# Fitting a helical minibinder to the loops of a cofactor C-like domain

A protein surface built largely from loops poses a mixed chemical problem. Its nonpolar side chains lie among charged groups and exposed backbone, and a partner that displaces water from one often displaces it from the others. The target here, the C-CAP/cofactor C-like domain of Xenopus laevis TBCC domain-containing protein 1, presented such a surface, bordered by a strand and a helix.

Target sequence: PHTHRMVVMSQISKQTLAKSSKTLVDARVKIHRCSDCYIYLLSPLRSVTVEKCQNCTIILGPVQTVLHIQMCYNVKIIAVCQRLSLLSTTNCTFHILTPTRPLFYCGNQGAVLAPFHIRYSMLEDHMAQTGL

Starting minibinder: MESLKEQLERLEELVKELNKDPGKSKEIRRQLAKLFHEMYASGQQWEAIEAAEKAGLSWKEFVRIYISAN

Binding was never measured, and all the structures and outcomes described are computed predictions. Residues numbered up to 70 belong to the binder, and all those with higher numbers belong to the target.

Initially, Y40 in the binder's second helix lay against target L97 and P115. From the third helix, W46 covered the target loop running from T98 to P102, and E50 paired with R101. The fourth helix reached from L97 across to R119, M127 and L132. Each mutant was made from the best design so far and compared with it.

## W46Q and W59Y

The mutant combining W46Q and W59Y was disfavored by the calculation. W46 had rested on T98, T100, R101 and P102, and W59 on L97, T98 and P99. The mutant could not be placed reliably, so its contacts were unknown, but exchanging both indoles for smaller, more polar groups may have removed too much nonpolar surface.

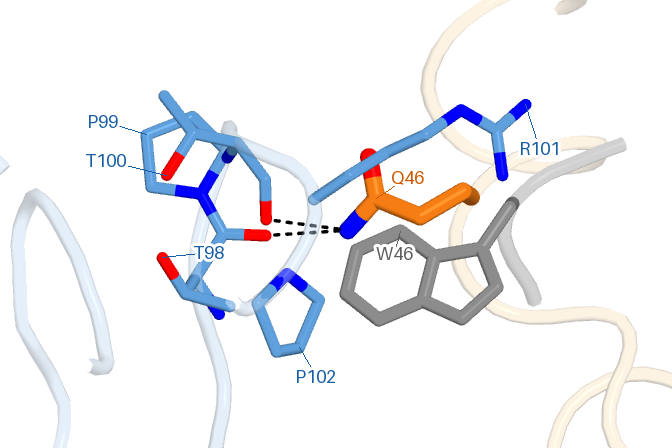
W46Q, with the old side chain in gray, the new one in orange and target residues T98 to P102 in blue. Here and below, any dashes link polar atoms that lie close in one sampled model; the text goes by what most predictions agree on, which may be fewer bonds.

## W46F and E50D

Together, W46F and E50D were predicted to be helpful, and both were carried forward. Phenylalanine covered the same loop residues as tryptophan, while aspartate preserved the salt bridge to R101. The smaller side chains may have fitted the loop more closely, although the unchanged contacts did not explain the gain.

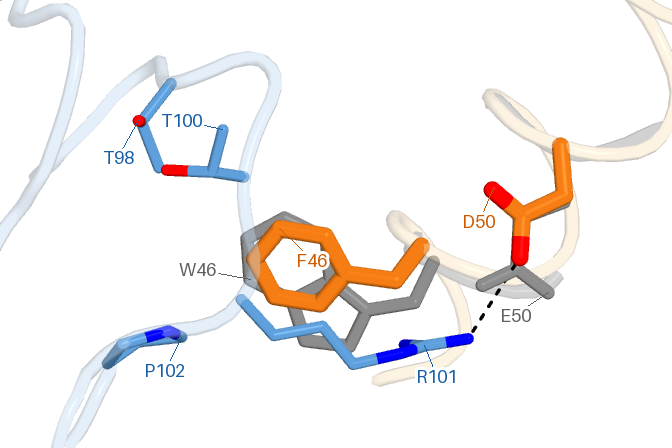
W46F and E50D beside target T98, T100, R101 and P102.

## Y40L and F46N

Y40L with F46N was predicted to weaken binding. L40 still touched P115 but lost L97 and the hydrogen bond to the I96 backbone. N46 hydrogen-bonded to R101 and left the rest of the loop uncovered. Binder Q45 gained contacts from I96 to T98, apparently too little to replace the aromatic rings.

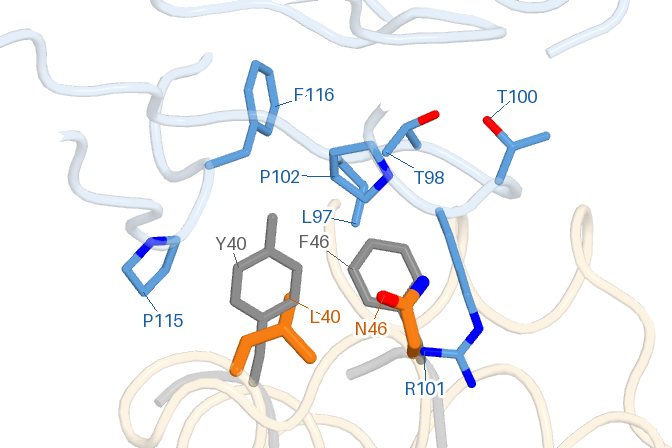
F46N and Y40L near target L97, T98, R101 and P115.

## Q45M, W59F and K60S

A mutant carrying Q45M, W59F and K60S was far inferior by the score. Q45 had made no lasting contact, W59 had covered L97 to P99, and K60 had touched G131. No dependable arrangement of the new complex emerged, so contacts could not show which mutation was responsible.

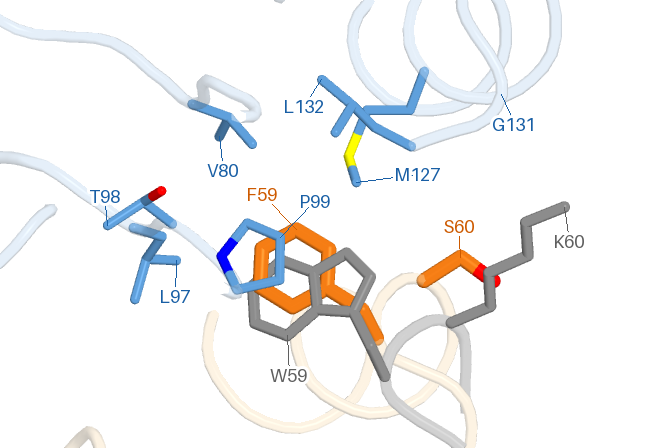
W59F and K60S with target L97, P99, G131 and L132.

## W59F, K60S and N70L

Combining W59F and K60S with N70L was predicted to strengthen binding, and this became the best design so far. F59 retained L97 to P99 and added the nonpolar V80 and L132, while S60 gave up G131. Where N70 had only grazed R119, L70 lay against H117. Binder Y66 gained F116, although R64 lost M127 and L132.

The preceding mutant shared W59F and K60S, so the contrast arose from omitting Q45M, adding N70L, or both.

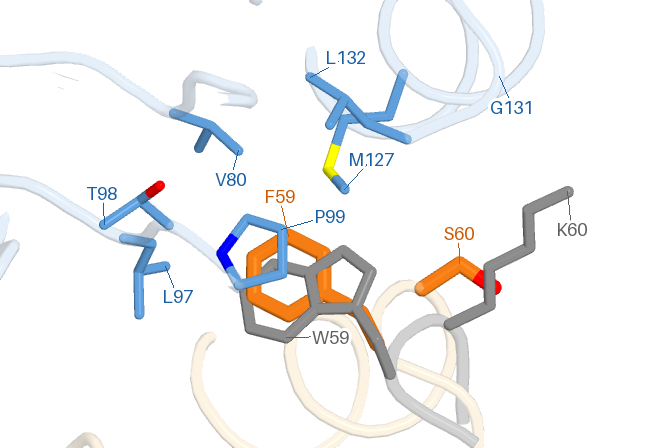
W59F and K60S among target V80, L97, P99, M127 and L132.

## K20R and S68T

K20R and S68T were predicted to be harmless but brought no advantage, and the mutant was not kept. Neither lysine nor arginine at position 20 engaged the target, and threonine at 68, like serine, merely brushed R119. A new salt bridge from binder E47 to R101 yielded no net gain.

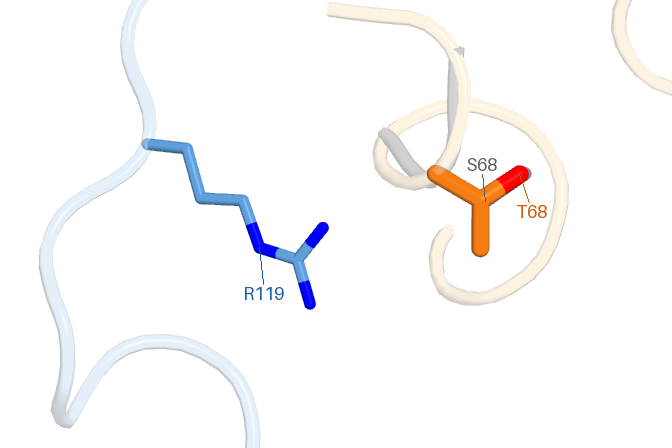
S68T next to target R119.

## S60L and L70Y

The calculation strongly disfavored S60L with L70Y. L60 settled against M127 and A128, making more contact than serine had, but Y70 lost the hold that leucine had on H117. The D50 salt bridge to R101 and the contact of Y66 with F116 also disappeared. The bulkier residues may have shifted the binder, at a cost that the new contacts did not repay.

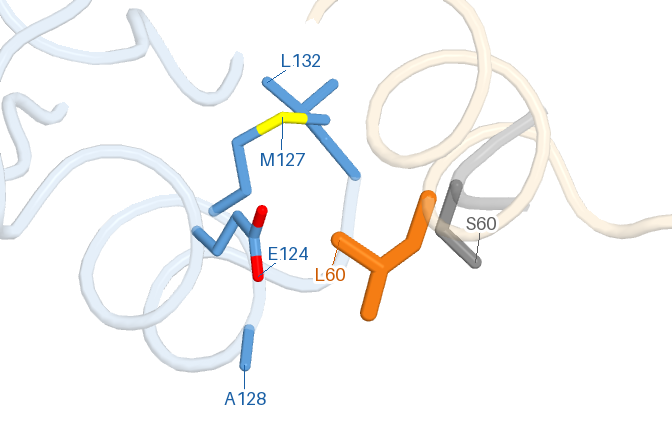
S60L facing target E124, M127, A128 and L132.

## E12A, V63A and S68T

With E12A, V63A and S68T, the design was far superior by the score, and all three mutations were carried forward. Position 12 stayed out of contact, and position 68 still only skimmed R119. V63 had pressed on L97 and M127, which alanine scarcely reached. However, R64 and I67 now met M127, and R64 recovered its hydrogen bond to the L132 backbone.

A smaller residue at 63 plausibly let the fourth helix seat more closely, although V63A was never tested alone.

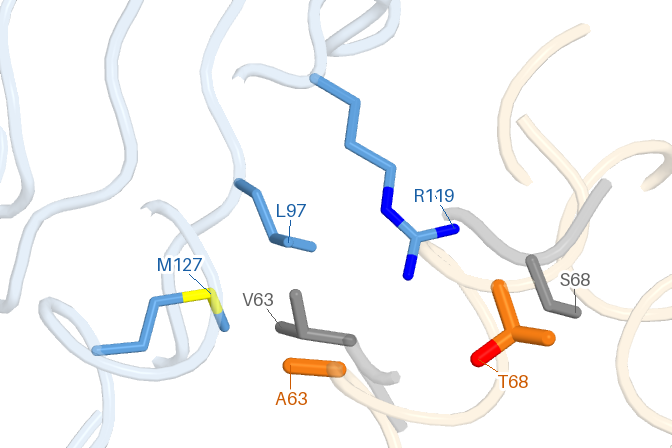
V63A and S68T with target L97, R119 and M127.

## L11I, Y40F and E53R

L11I, Y40F and E53R left the design about as likely to bind, by the model, and were not retained. Position 11 remained outside the interface. F40 added L97 to the P115 contact of tyrosine, and R53, unlike glutamate, hydrogen-bonded to the P99 backbone. These gains may have been offset as R64 released M127 and L132 and Y66 left L97.

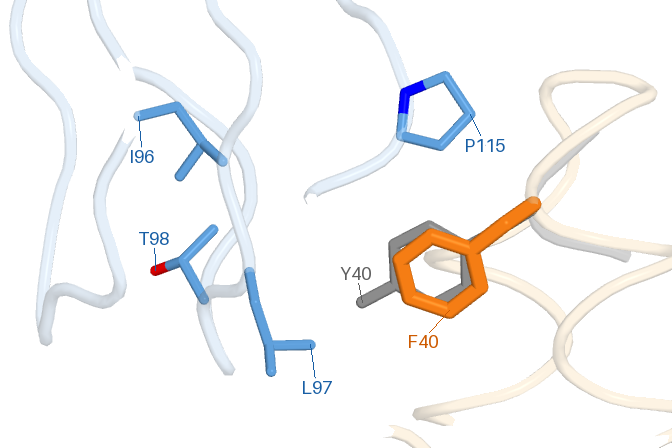
Y40F beside target I96, L97, T98 and P115.

## F59H, Y66S and I67Q

The set F59H, Y66S and I67Q was predicted to be very harmful. F59 had covered L97 to P99 and L132, Y66 had lain on L97 and F116, and I67 on L123, E124 and M127. The model found no trustworthy placement for the mutant, probably because the polar replacements stripped the fourth helix of much of its hydrophobic face.

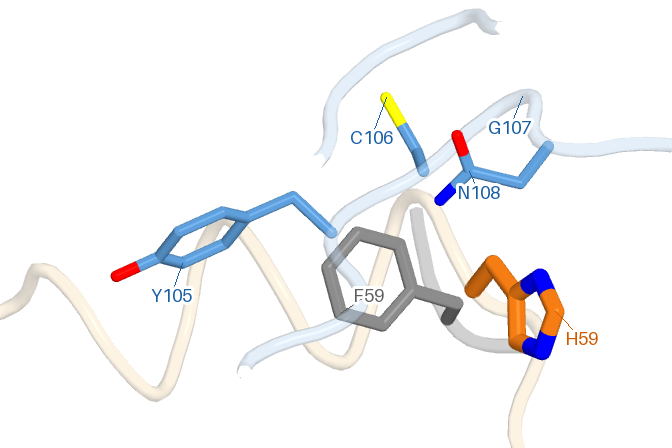
F59H, with the old binder overlaid on the new pose, near target Y105, C106, G107 and N108.

## Y40F and E53Q

Y40F paired with E53Q was neither favored nor disfavored, leaving the best design so far unchanged. Neither residue at 53 made a steady contact. F40 again kept P115 and gained L97 while Y66 lost L97, which suggested that the rings were simply trading a contact.

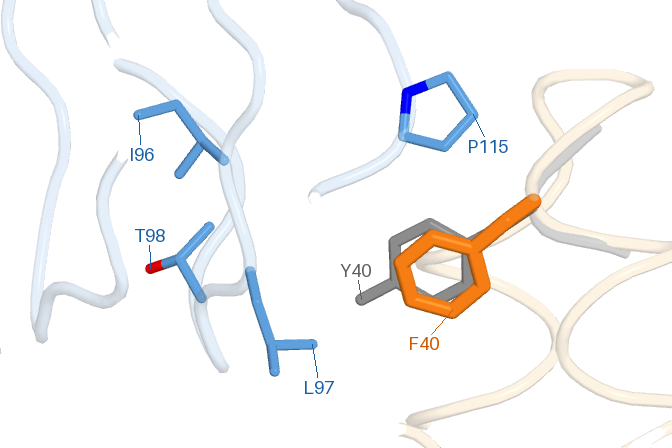
Y40F with target I96 to T98 and P115.

## F46M, I67V and L70I

The mutant bearing F46M, I67V and L70I was less likely to bind, by the model. M46 kept T100 and R101 but lost T98 and P102, perhaps because a flexible chain covered the loop less well than a flat ring. V67 added F116 but lacked the backbone hydrogen bond to R119, and R64 lost M127 and L132. I70 touched F116 and H117, as leucine did in the best design so far.

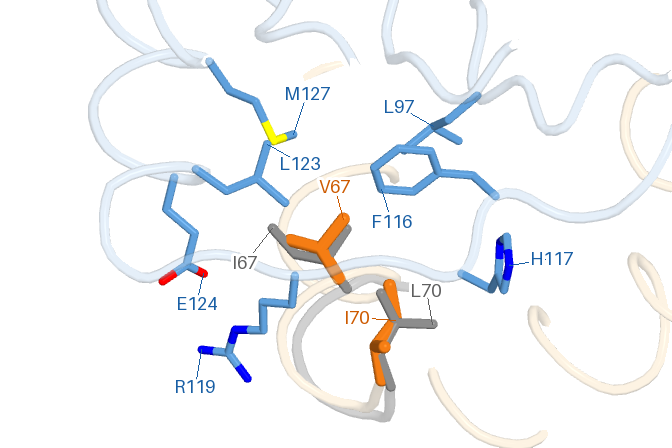
I67V and L70I near target F116, H117, R119, L123 and M127.

## S3T and L70R

S3T with L70R was predicted to be harmful. Position 3 had no stable contact before or after. R70 abandoned F116 and H117 and lay against R119, bringing like charges together, while I67 lost its backbone hydrogen bond to R119. Repulsion and lost packing were both plausible causes.

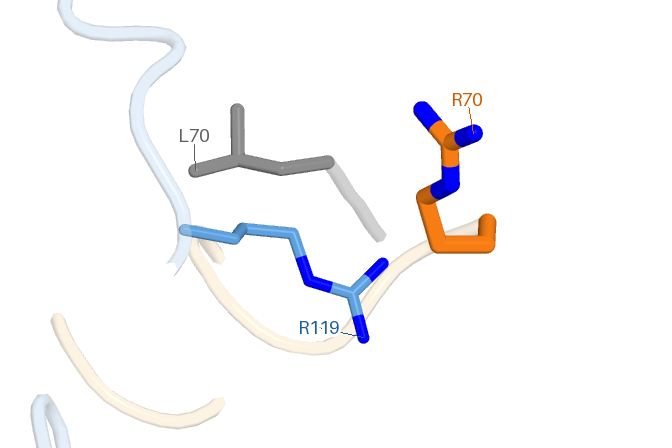
L70R and target R119, with the old binder overlaid on the new pose.

## Y40F, S60K and L70K

Weaker binding was predicted for Y40F, S60K and L70K together. F40 added L97, and K60 leaned on G131, which serine had hardly reached. K70, however, gave up F116 and H117 and found no other partner. Because Y40F had been tolerated in other mutants, suspicion fell on the lysines, particularly K70.

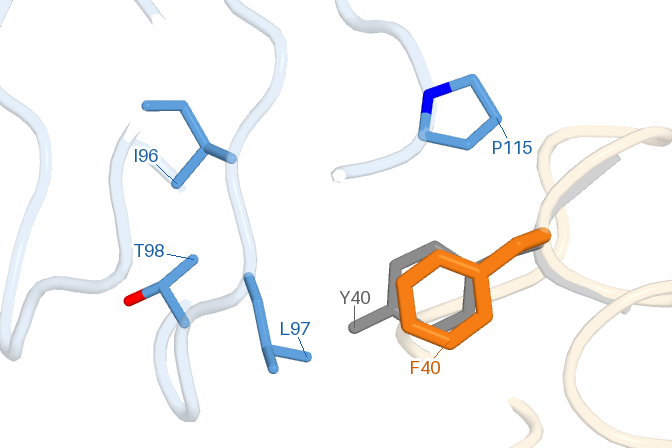
Y40F alongside target I96, L97, T98 and P115.

## F46S and F59Y

F46S and F59Y made the design much less likely to bind, by the model. Of the loop residues that F46 had covered, serine reached only R101. Y59 kept T98, P99 and L132 but lost L97. Uncovering the loop was probably costly, and the added hydroxyl may have suited its nonpolar surroundings poorly, but the effects were not separated.

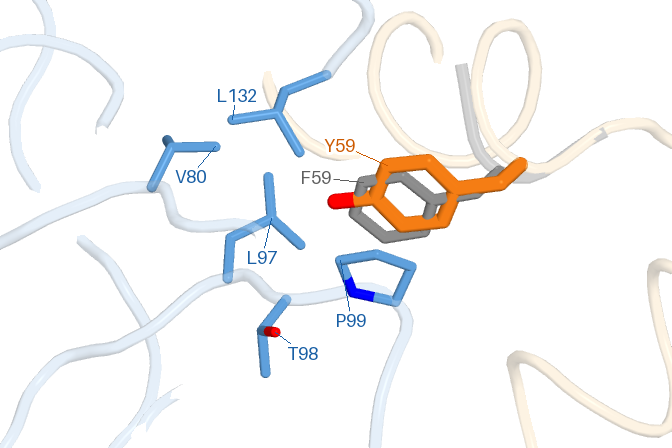
F59Y among target V80, L97, T98, P99 and L132.

## S60M and Y66F

By the score, S60M with Y66F was far inferior. F66 still lay on L97 and F116 but, lacking the hydroxyl, lost the hydrogen bond to the F116 backbone. M60 pressed against G131 and L132, while R64 lost M127 and its bond to L132. The missing hydroxyl, crowding by methionine, or both could have accounted for the decline.

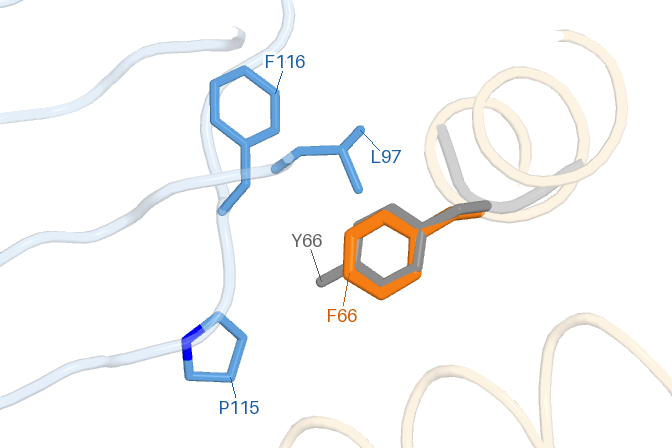
Y66F beside target L97, P115 and F116.

## Q45E, F46W and F59W

Q45E, F46W and F59W were predicted to leave binding about the same and were not adopted. Position 45 stayed free of the target. W46 exchanged P102 for P99, and W59 kept the contacts of phenylalanine while adding a hydrogen bond to the T98 backbone. Both sites appeared to accept a larger ring without profiting from it.

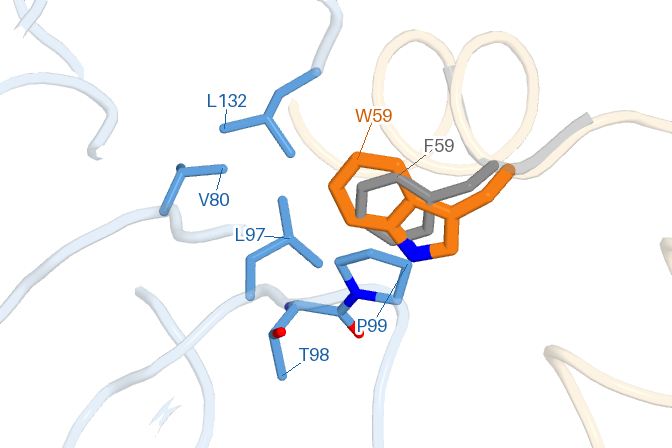
F59W with target V80, L97 to P99 and L132.

## R64L and L70I

The calculation was indifferent to R64L with L70I, so the best design so far stood. L64 retained E124 but not M127 or the bond to L132, and I70 preserved F116 and H117. New hydrogen bonds, from S60 to the G131 backbone and from the T68 backbone to R119, may have compensated. The tolerance of L70I here suggested that F46M or I67V had caused the earlier decline.

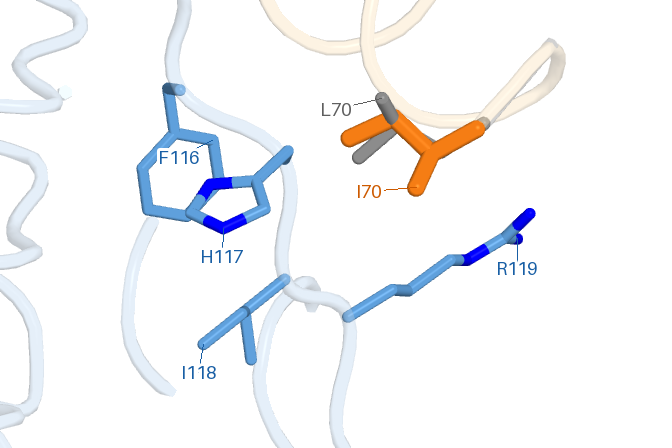
L70I next to target F116, H117, I118 and R119.

## K34D, Y40F and L70K

The combination of K34D, Y40F and L70K was disfavored by the calculation. Position 34 made no steady contact with either charge, and F40 again took over L97 from Y66. K70 once more failed to hold F116 and H117, supporting the inference that this position needed an aliphatic side chain.

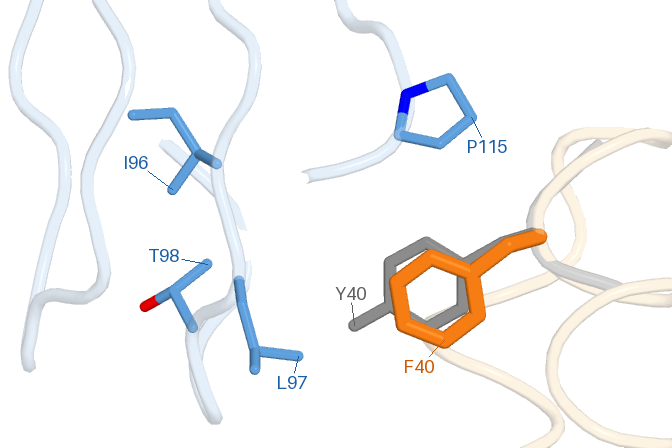
Y40F near target I96, L97, T98 and P115.

## The resulting design

The best design overall was the mutant that introduced E12A, V63A and S68T, having inherited W46F, E50D, W59F, K60S and N70L. It was far superior to the start by the score, and its interface was predicted with confidence.

Final sequence: MESLKEQLERLAELVKELNKDPGKSKEIRRQLAKLFHEMYASGQQFEAIDAAEKAGLSFSEFARIYITAL

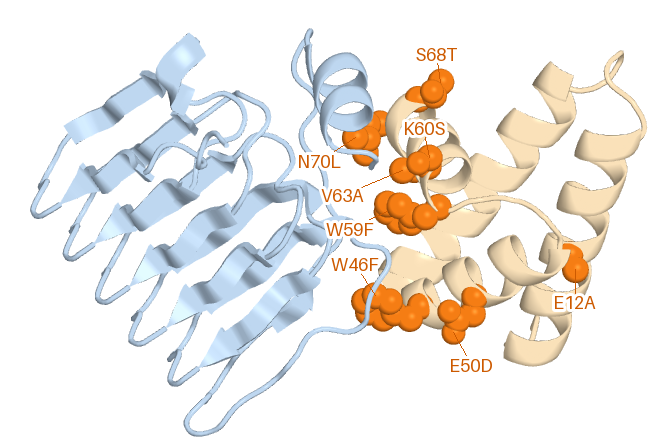
The final complex, with the target in pale blue, the binder in pale orange and side chains that differ from the start as orange spheres.

## What the target asked of a binder

The predictions favored phenylalanine or tryptophan at binder positions 46 and 59 to cover the target from L97 to P102, with an acidic residue at 50 beside R101. Along the fourth helix, they favored tyrosine at 66, which combined packing with a hydrogen bond to the F116 backbone, and isoleucine at 67 against the target helix. Leucine or isoleucine at 70 suited F116 and H117. Small residues at 60 and 63 appeared to let these groups settle into place, whereas position 40 accepted tyrosine or phenylalanine and position 64 arginine or leucine.

The calculation disfavored mutants with a nonaromatic residue at 46, tyrosine or histidine at 59, or arginine, lysine or tyrosine at 70, as well as those that enlarged S60 or replaced Y66. Because the mutations came in groups, each preference remained an inference. Taken together, the predictions favored broad rings on the loop and a closely fitting nonpolar helix face, with polar groups placed where the target offered them a partner.